Reading a Nanobody Interface on a DUF6950 Domain-Containing Protein

The target is a DUF6950 domain-containing protein from Hyphomicrobiales; the sequence shown may be one domain of it.

Target sequence: MRIKGWERELRLVVEKHIALPSAYGISDCYIIADDAVEAVTGKRMFTGARGYRTAAGAAKKLRKRGFLTVADAFAARFAEIPAMMAQRGDIGVIHQPNGDVTGGVFTGLGFFTRDGDRAVFLPCTDVARAFRVD

The binder is a nanobody, a single antibody domain that makes most of its contacts through three loops, CDR1, CDR2 and CDR3.

Starting binder sequence: EVQLVESGGGLVQAGGSLRLFCAASGFDISDDIMAWLRQAPGKRREWVALIVSSGTTLYADSVKDRFTISRDNAKNTVSLQMNSLKPEDTAIYFCARWDFGEDGLWGQGTQVTVSS

Predicted structure:
Amino acid sequence: MRIKGWERELRLVVEKHIALPSAYGISDCYIIADDAVEAVTGKRMFTGARGYRTAAGAAKKLRKRGFLTVADAFAARFAEIPAMMAQRGDIGVIHQPNGDVTGGVFTGLGFFTRDGDRAVFLPCTDVARAFRVD
Amino acid sequence: EVQLVESGGGLVQAGGSLRLFCAASGFDISDDIMAWLRQAPGKRREWVALIVSSGTTLYADSVKDRFTISRDNAKNTVSLQMNSLKPEDTAIYFCARWDFGEDGLWGQGTQVTVSS
């Protein structure tokens, strides 16, 4: 269930991550999605899933819960929907050619995620899988 | 009512410059994320630049170091200075506010055409 004023809370998440560097555990594809989920629902996805500082630490947090990628974590928490049905505040993933999975959140400006050292808004048509946040 | 009106588009030669303006009414632009997006023929609308409430700016890679977004809080306007224009910058340019999803958050747009 979405909280009242979630649109404003999501704006604050986007502003926060625009100001932050790309860094595991600070601003990365999981943290952006998890902050967005908290903005929209008032709750983080999983207890104890933060607190890592490296790619290996992030992977360890996922493996500890039985997940291989952030997409597995999203699917365990939220119903998967057709990407074309996604709305502002829903989350999703992009599949990279090398097999990497990049998470983010749908916004009115595009799909908000990280690309290297910077935050970006990608076309929503680039999103491979989407998950209804409610 | 919230309204955004874009202006300043036109025809310009490659390498030239152009400044776009967005006049906002019905809300205070200093409290929001304001953005420019563009749509080239046959392509989907894409984000170009934004300015957040604190004044921090972010640019798409394709325009970085060539375009500058700014705002004038006293006039409630956002502008986009476009330098070193290329034919691939040809598009309709739209001003947008973060909390848009309604037709009124996207003005009619302003056409920018860059000839070689």

Residue numbers simply count along each chain and follow no antibody numbering scheme.

The site on the target combines a helix, a pair of strands and a loop. The helix offers greasy residues (L10, V14, I18) interleaved with charged ones (E7, R11, E15). The strands contribute R118, A119, V120 and F121, and the loop contributes T107, G108 and L109. A binder here needs greasy side chains for the first kind of surface and well-placed polar or charged groups for the second.

In the starting binder, W98 in CDR3 is the broadest contact. It packs against target L10, R11, V14, T107 and L109, and its side chain hydrogen-bonds to the backbone of E7. I33 in CDR1 and L50, V52 and L58 in CDR2 supply further greasy contacts, while binder D32 and D61 form salt bridges with target R11 and R118.

Each design below changes one or two binder residues in the baseline, meaning the best design so far. The structures and the effects all come from a prediction model's view of the interface, and no experiment has confirmed any of them.

1. Design 1 carries S53H/W98D. In the baseline, S53 in CDR2 hydrogen-bonds to target E15, and W98 in CDR3 fills the broad contact described above. S53H/W98D, compared with the baseline, is predicted to reduce affinity for the target, so the baseline stays. The model gives no placement reliable enough to read new contacts. A likely reason is that aspartate, small and charged, cannot replace tryptophan's greasy surface, though the pair leaves the share of S53H unknown.

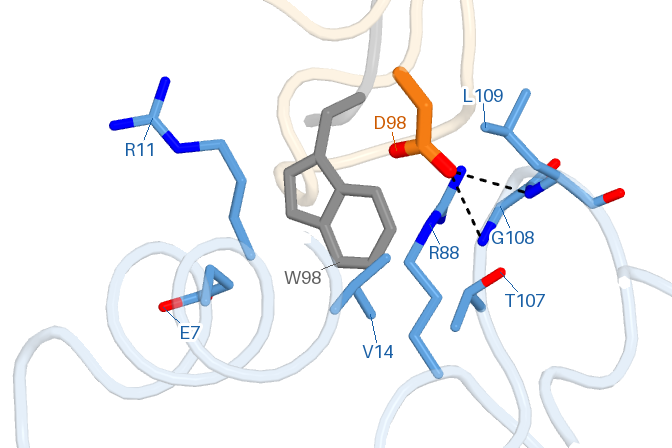
Close-up of W98D, with the old side chain in gray, the new one in orange and target residues, including E7, R11, V14 and L109, in blue. Each close-up shows one of several predicted models, with close polar atoms joined by dashes; the text goes by what most predictions agree on, which may be fewer bonds.

2. Design 2 carries I33W/L58N. I33 in CDR1 packs against target R11, V14 and E15; L58 in CDR2 packs against I18, A119 and F121. If I had to sum up the predicted effect of I33W/L58N in a word, it'd be worse, and by a large margin. The baseline stays. No dependable pose emerges, so the contacts cannot divide the blame. Tryptophan may be too bulky for the isoleucine's place, and asparagine is polar where the target is greasy.

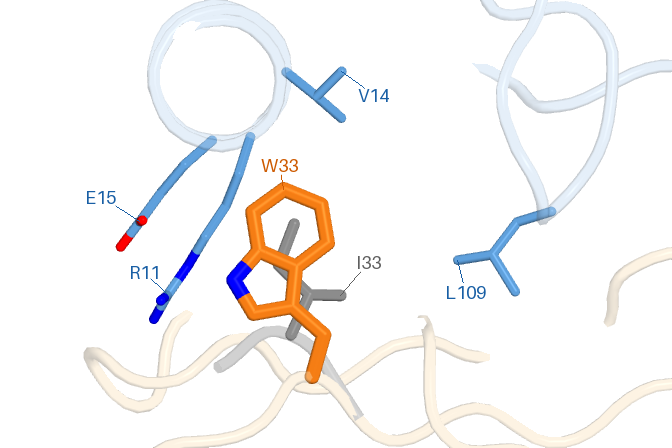
Close-up of I33W beside target residues R11, V14, E15 and L109.

3. Design 3 carries A35H alone. A35, in CDR1, is a small residue packing against target L109. Here A35H is examined: binding to the target is predicted to be diminished by it, and the baseline stays. The new histidine cannot be placed with confidence. Its polar ring is probably a poor partner for a leucine.

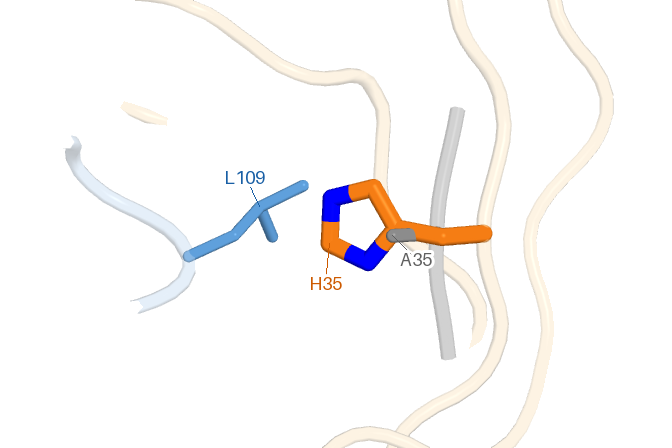
Close-up of A35H beside target residue L109.

4. Design 4 carries L58F alone, in CDR2, where L58 packs against target I18, A119 and F121. L58F, compared with the baseline, is predicted to reduce affinity for the target greatly, and the baseline stays. The pose is too uncertain to show where the phenylalanine goes. Both side chains are greasy, so the likelier problem is the shape and size of the aromatic ring.

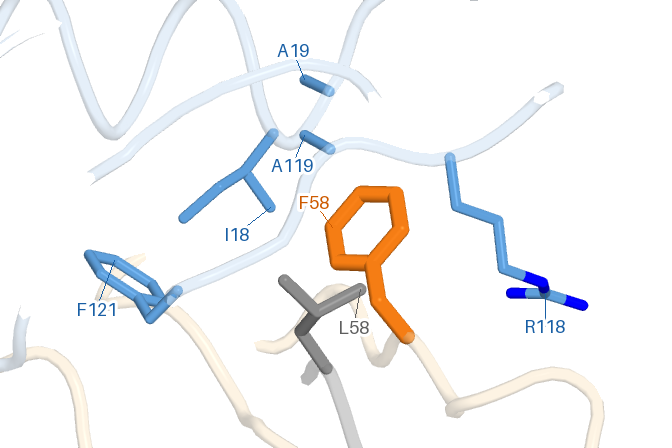
Close-up of L58F beside target residues I18, A119 and F121.

5. Design 5 carries L50V alone. L50, in CDR2, packs against target I18 and F121. If I had to sum up the predicted effect of L50V in a word, it'd be better, and this design becomes the baseline. V50 keeps F121 but gives up I18. Elsewhere, binder R44 gains a hydrogen bond to target T125, and W47 now packs against V120. The shorter side chain may let its neighbors settle closer to the strands.

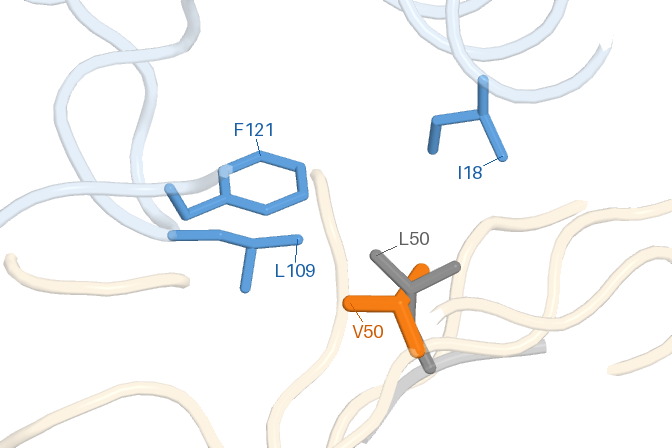
Close-up of L50V beside target residues I18, L109 and F121.

6. Design 6 carries T56V/E102G. T56 in CDR2 only grazes target I18, and E102 in CDR3 lies at the fringe near G108 and C124. Here T56V/E102G is examined: binding to the target is predicted to be enhanced by it, and it becomes the baseline. V56 still touches I18 only lightly, and G102 has no lasting contact. Binder F100, however, now packs against target G108 and L109. Losing the bulk and charge of E102 may help CDR3 adjust, but the two replacements are not separated.

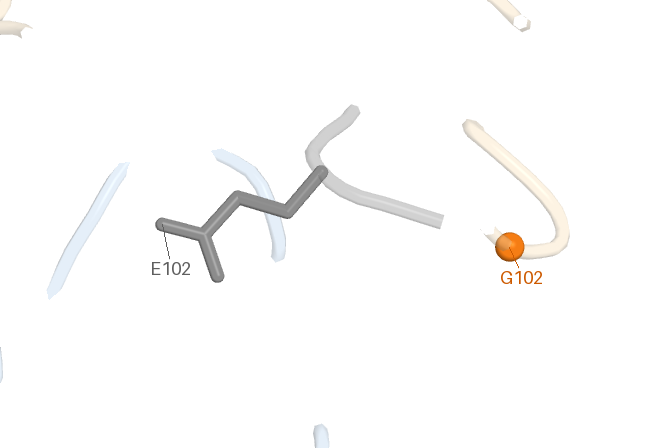
Close-up of E102G, with the old binder laid onto the new pose and no target residue near enough to be drawn.

7. Design 7 carries L58Y/Y59W, both in CDR2. L58 packs against target I18, A119 and F121, while the backbone of Y59 hydrogen-bonds to R118. L58Y/Y59W, compared with the baseline, is predicted to reduce affinity for the target greatly, and the baseline stays. Y58 reaches I18 and A19 but not A119 or F121. W59 keeps the backbone bond, yet V50 loses F121 and V52 loses I18. The larger aromatic pair seems to disturb the greasy patch around it, though neither replacement can be blamed alone.

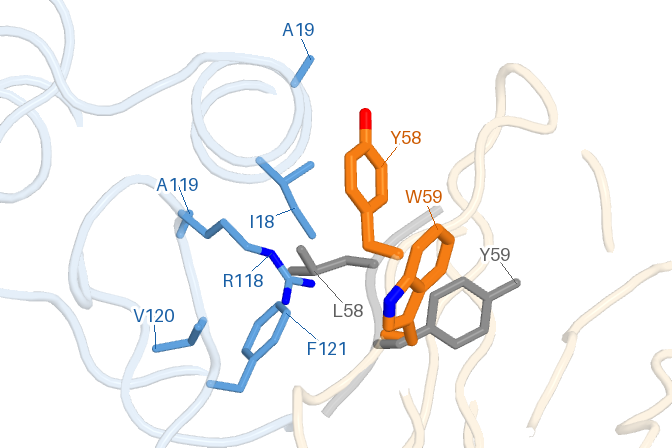
Close-up of L58Y and Y59W beside target residues I18, R118, A119 and F121.

8. Design 8 carries V52K alone. V52, in CDR2, packs against target E15 and I18. If I had to sum up the predicted effect of V52K in a word, it'd be worse, and severely so. The baseline stays. No trustworthy pose shows the lysine's new surroundings. An opposite charge near E15 might look attractive, but it apparently does not repay the loss of a greasy side chain beside I18.

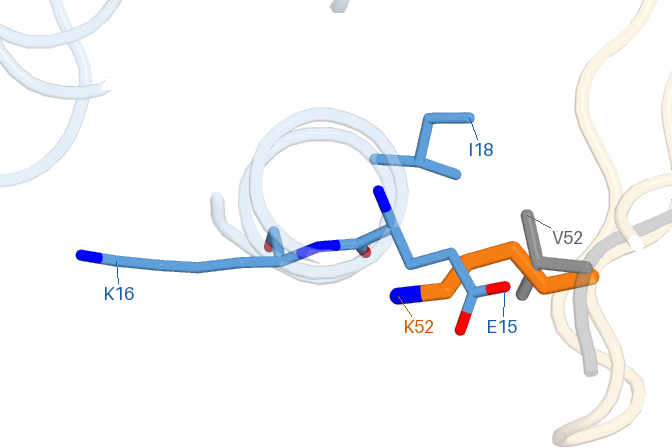
Close-up of V52K, laid onto the earlier design's pose, beside target residues E15, K16 and I18.

9. Design 9 carries A35G alone, in CDR1, where A35 packs against target L109. Here A35G is examined: binding to the target is predicted to be diminished by it, and the baseline stays. G35 holds no steady contact with the target. Binder F100 also leaves G108 and L109 and packs against E7 instead. Glycine has no side chain to offer L109, which probably accounts for part of the loss.

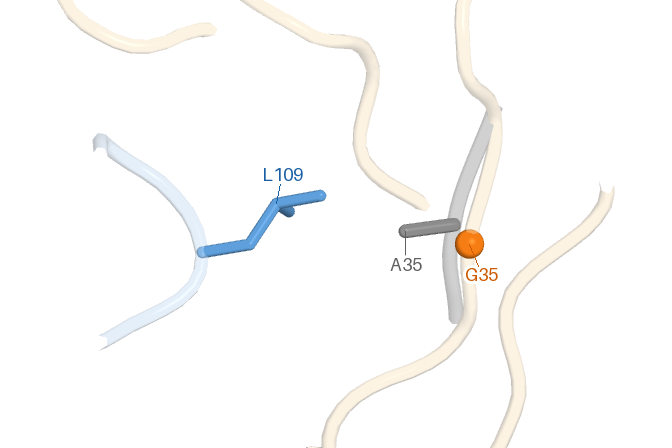
Close-up of A35G beside target residue L109.

10. Design 10 carries V52I alone, in CDR2, where V52 packs against target E15 and I18. V52I, compared with the baseline, is predicted to enhance affinity for the target, and it becomes the baseline. I52 touches the same two residues. Isoleucine is slightly larger and just as greasy, so it may simply cover I18 more fully.

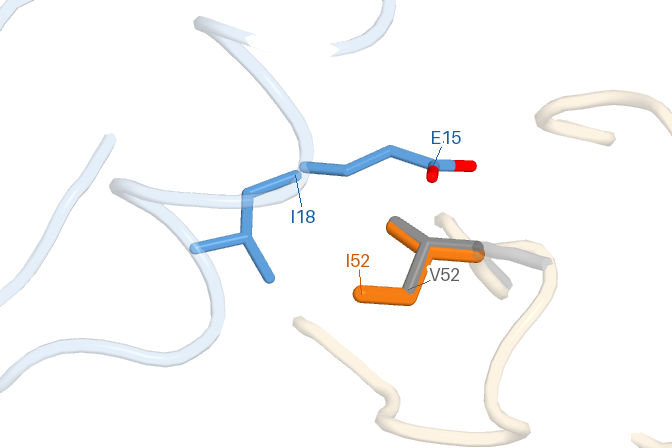
Close-up of V52I beside target residues E15 and I18.

11. Design 11 carries I33P alone, in CDR1, where I33 packs against target R11, V14 and E15. If I had to sum up the predicted effect of I33P in a word, it'd be worse, by a wide margin. The baseline stays. P33 keeps R11 and E15 but loses V14. Binder L37 and F100 pick up some packing, while W47 loses V120, V50 loses F121, and W98 loses its bond to the E7 backbone. Proline's rigidity may shift the loop and upset its neighbors.

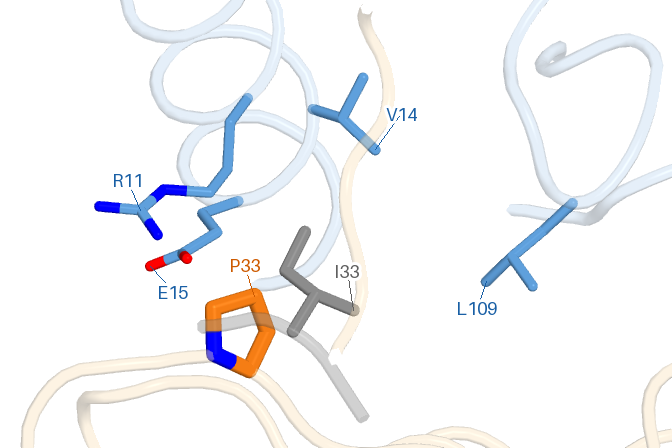
Close-up of I33P beside target residues R11, V14, E15 and L109.

12. Design 12 carries R97M alone. R97, in CDR3, makes only slight contact with target L109. Here R97M is examined: binding to the target is predicted to be essentially unaffected by it, and the baseline stays. M97 has no steady contact, though binder D99 gains a salt bridge with target R11. A residue with so little contact probably has little to lose.

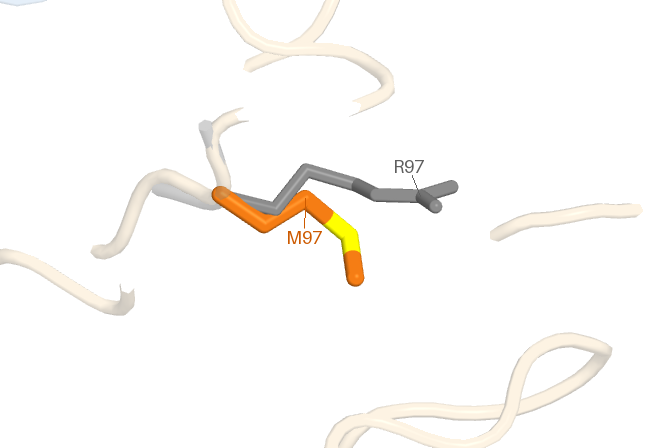
Close-up of R97M, with no target residue near enough to be drawn.

13. Design 13 carries I33F/V50L. I33 packs against target R11, V14 and E15, and V50 packs against F121. I33F/V50L, compared with the baseline, is predicted to reduce affinity for the target greatly, and the baseline stays. The pose is too unsure to interpret. Both new side chains are bulkier, so crowding is plausible, but the pair cannot say which matters more.

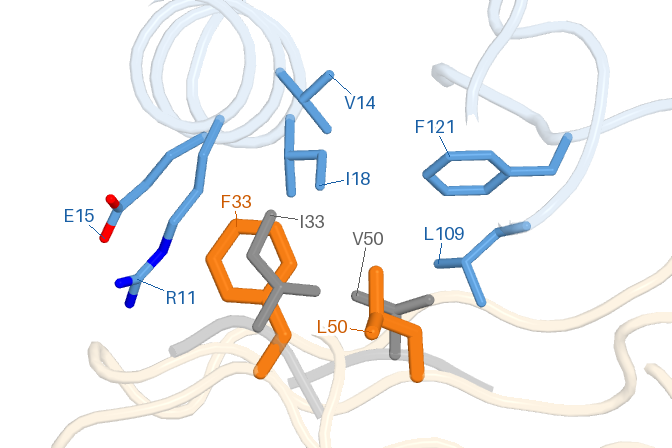
Close-up of I33F and V50L beside target residues R11, V14, E15, I18 and F121.

14. Design 14 carries D32V/I33Y, both in CDR1. D32 lies lightly against target R11 and E15 in this baseline, and I33 packs against R11, V14 and E15. If I had to sum up the predicted effect of D32V/I33Y in a word, it'd be worse, again by a large margin. The baseline stays, and no firm pose is available. The pair removes a negative charge near R11 and places a polar aromatic where a compact greasy residue was; either could contribute.

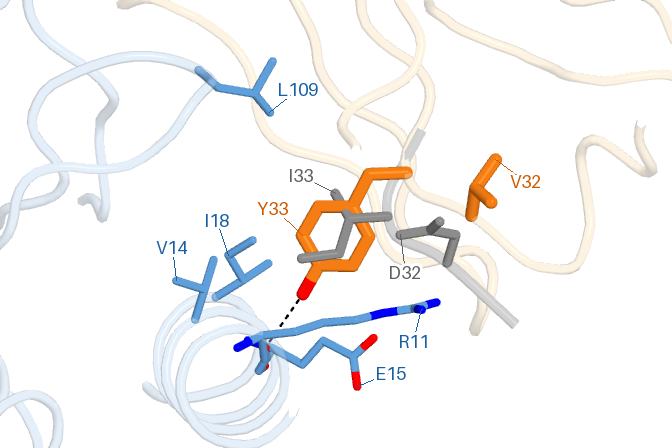
Close-up of D32V and I33Y beside target residues R11, V14, E15 and L109.

15. Design 15 carries A35M/F100L. A35 in CDR1 packs against target L109, and F100 in CDR3 packs against G108. Here A35M/F100L is examined: binding to the target is predicted to be enhanced by it, and it becomes the baseline. M35 reaches both L109 and F121, while L100 packs against E7 and R8. Methionine's long, greasy side chain probably suits the space between loop and strand, but the gain belongs to the pair.

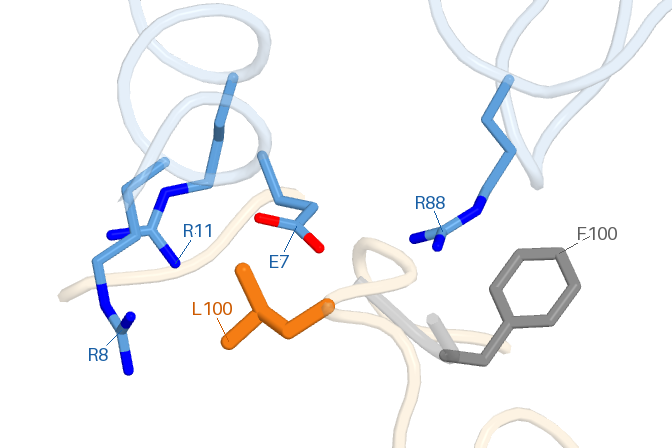
Close-up of F100L, with the old binder laid onto the new pose, beside target residues E7, R8, R11 and R88.

16. Design 16 carries D32Y/M35F, both in CDR1. D32 now forms a salt bridge with target R11, and M35 packs against L109 and F121. D32Y/M35F, compared with the baseline, is predicted to reduce affinity for the target greatly, and the baseline stays. Y32 only brushes R11 and E15, and F35 keeps L109 but not F121. L58 gains F121, yet R44 loses a salt bridge with D126, W47 loses V120, and V50 loses F121. Losing the charge pair with R11 is one likely cost, though the share of each replacement is unknown.

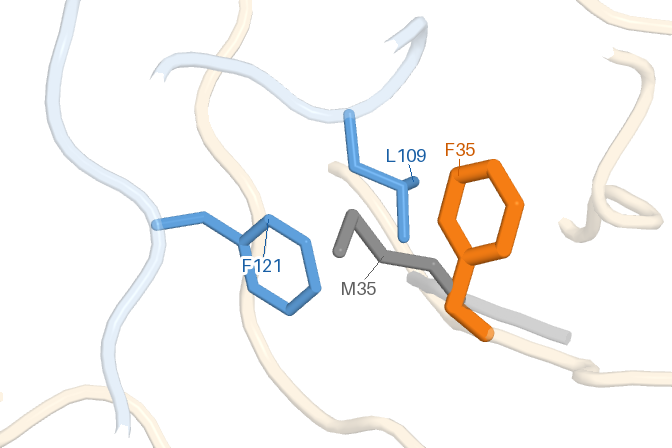
Close-up of M35F beside target residues L109 and F121.

17. Design 17 carries L100M alone, in CDR3, where L100 packs against target E7 and R8. If I had to sum up the predicted effect of L100M in a word, it'd be neutral, and the baseline stays. M100 packs against the same two residues, although D32 loses its salt bridge with R11. Leucine and methionine are both greasy and similar in size, which may be why the exchange matters so little.

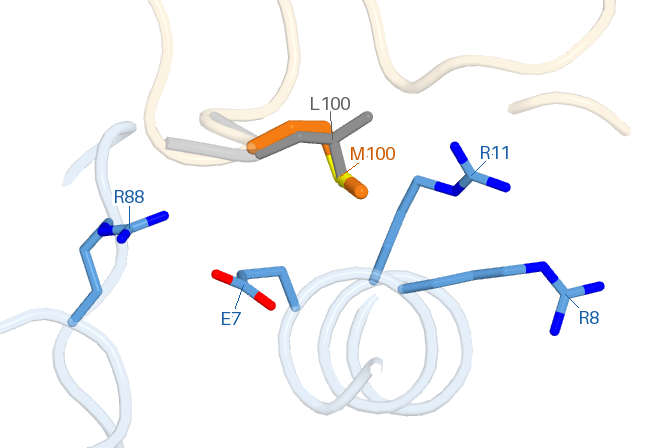
Close-up of L100M beside target residues E7, R8, R11 and R88.

The best design overall is therefore Design 15, which differs from the start by A35M, L50V, V52I, T56V, F100L and E102G. It is predicted to bind far better than the starting binder, with a confidently modelled interface.

Final binder sequence: EVQLVESGGGLVQAGGSLRLFCAASGFDISDDIMMWLRQAPGKRREWVAVIISSGVTLYADSVKDRFTISRDNAKNTVSLQMNSLKPEDTAIYFCARWDLGGDGLWGQGTQVTVSS

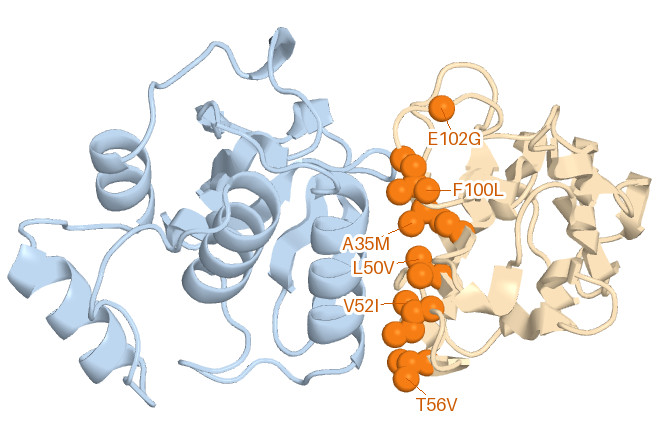
The whole final complex, with the target in pale blue, the binder in pale orange and the side chains that differ from the start as orange spheres.

What does this target want from a binder? The predictions favor a greasy core with shapes chosen position by position. At 33, isoleucine is the residue to keep: proline fails by itself, and tryptophan, phenylalanine and tyrosine fail in pairs. At 58, leucine is favored; phenylalanine alone is much worse, and asparagine and tyrosine do poorly in company. At 52, a branched greasy residue suits I18, with isoleucine ahead of valine and lysine strongly disfavored. At 50, valine improves on leucine. At 35, histidine and glycine each do worse than alanine, while methionine appears only in a winning pair and phenylalanine only in a losing one.

Around that core, the predictions favor keeping W98, which joins broad packing to a hydrogen bond with the E7 backbone, although its one replacement came with S53H. They also favor an acidic D32 facing R11, with the caution that it was changed only alongside other CDR1 residues. D61 pairs with R118 in the final model but was never varied. Positions 97 and 100 look more forgiving: R97M and L100M each change little. The things to avoid are polar or charged side chains against the greasy patch, and extra aromatic bulk at 33 and 58.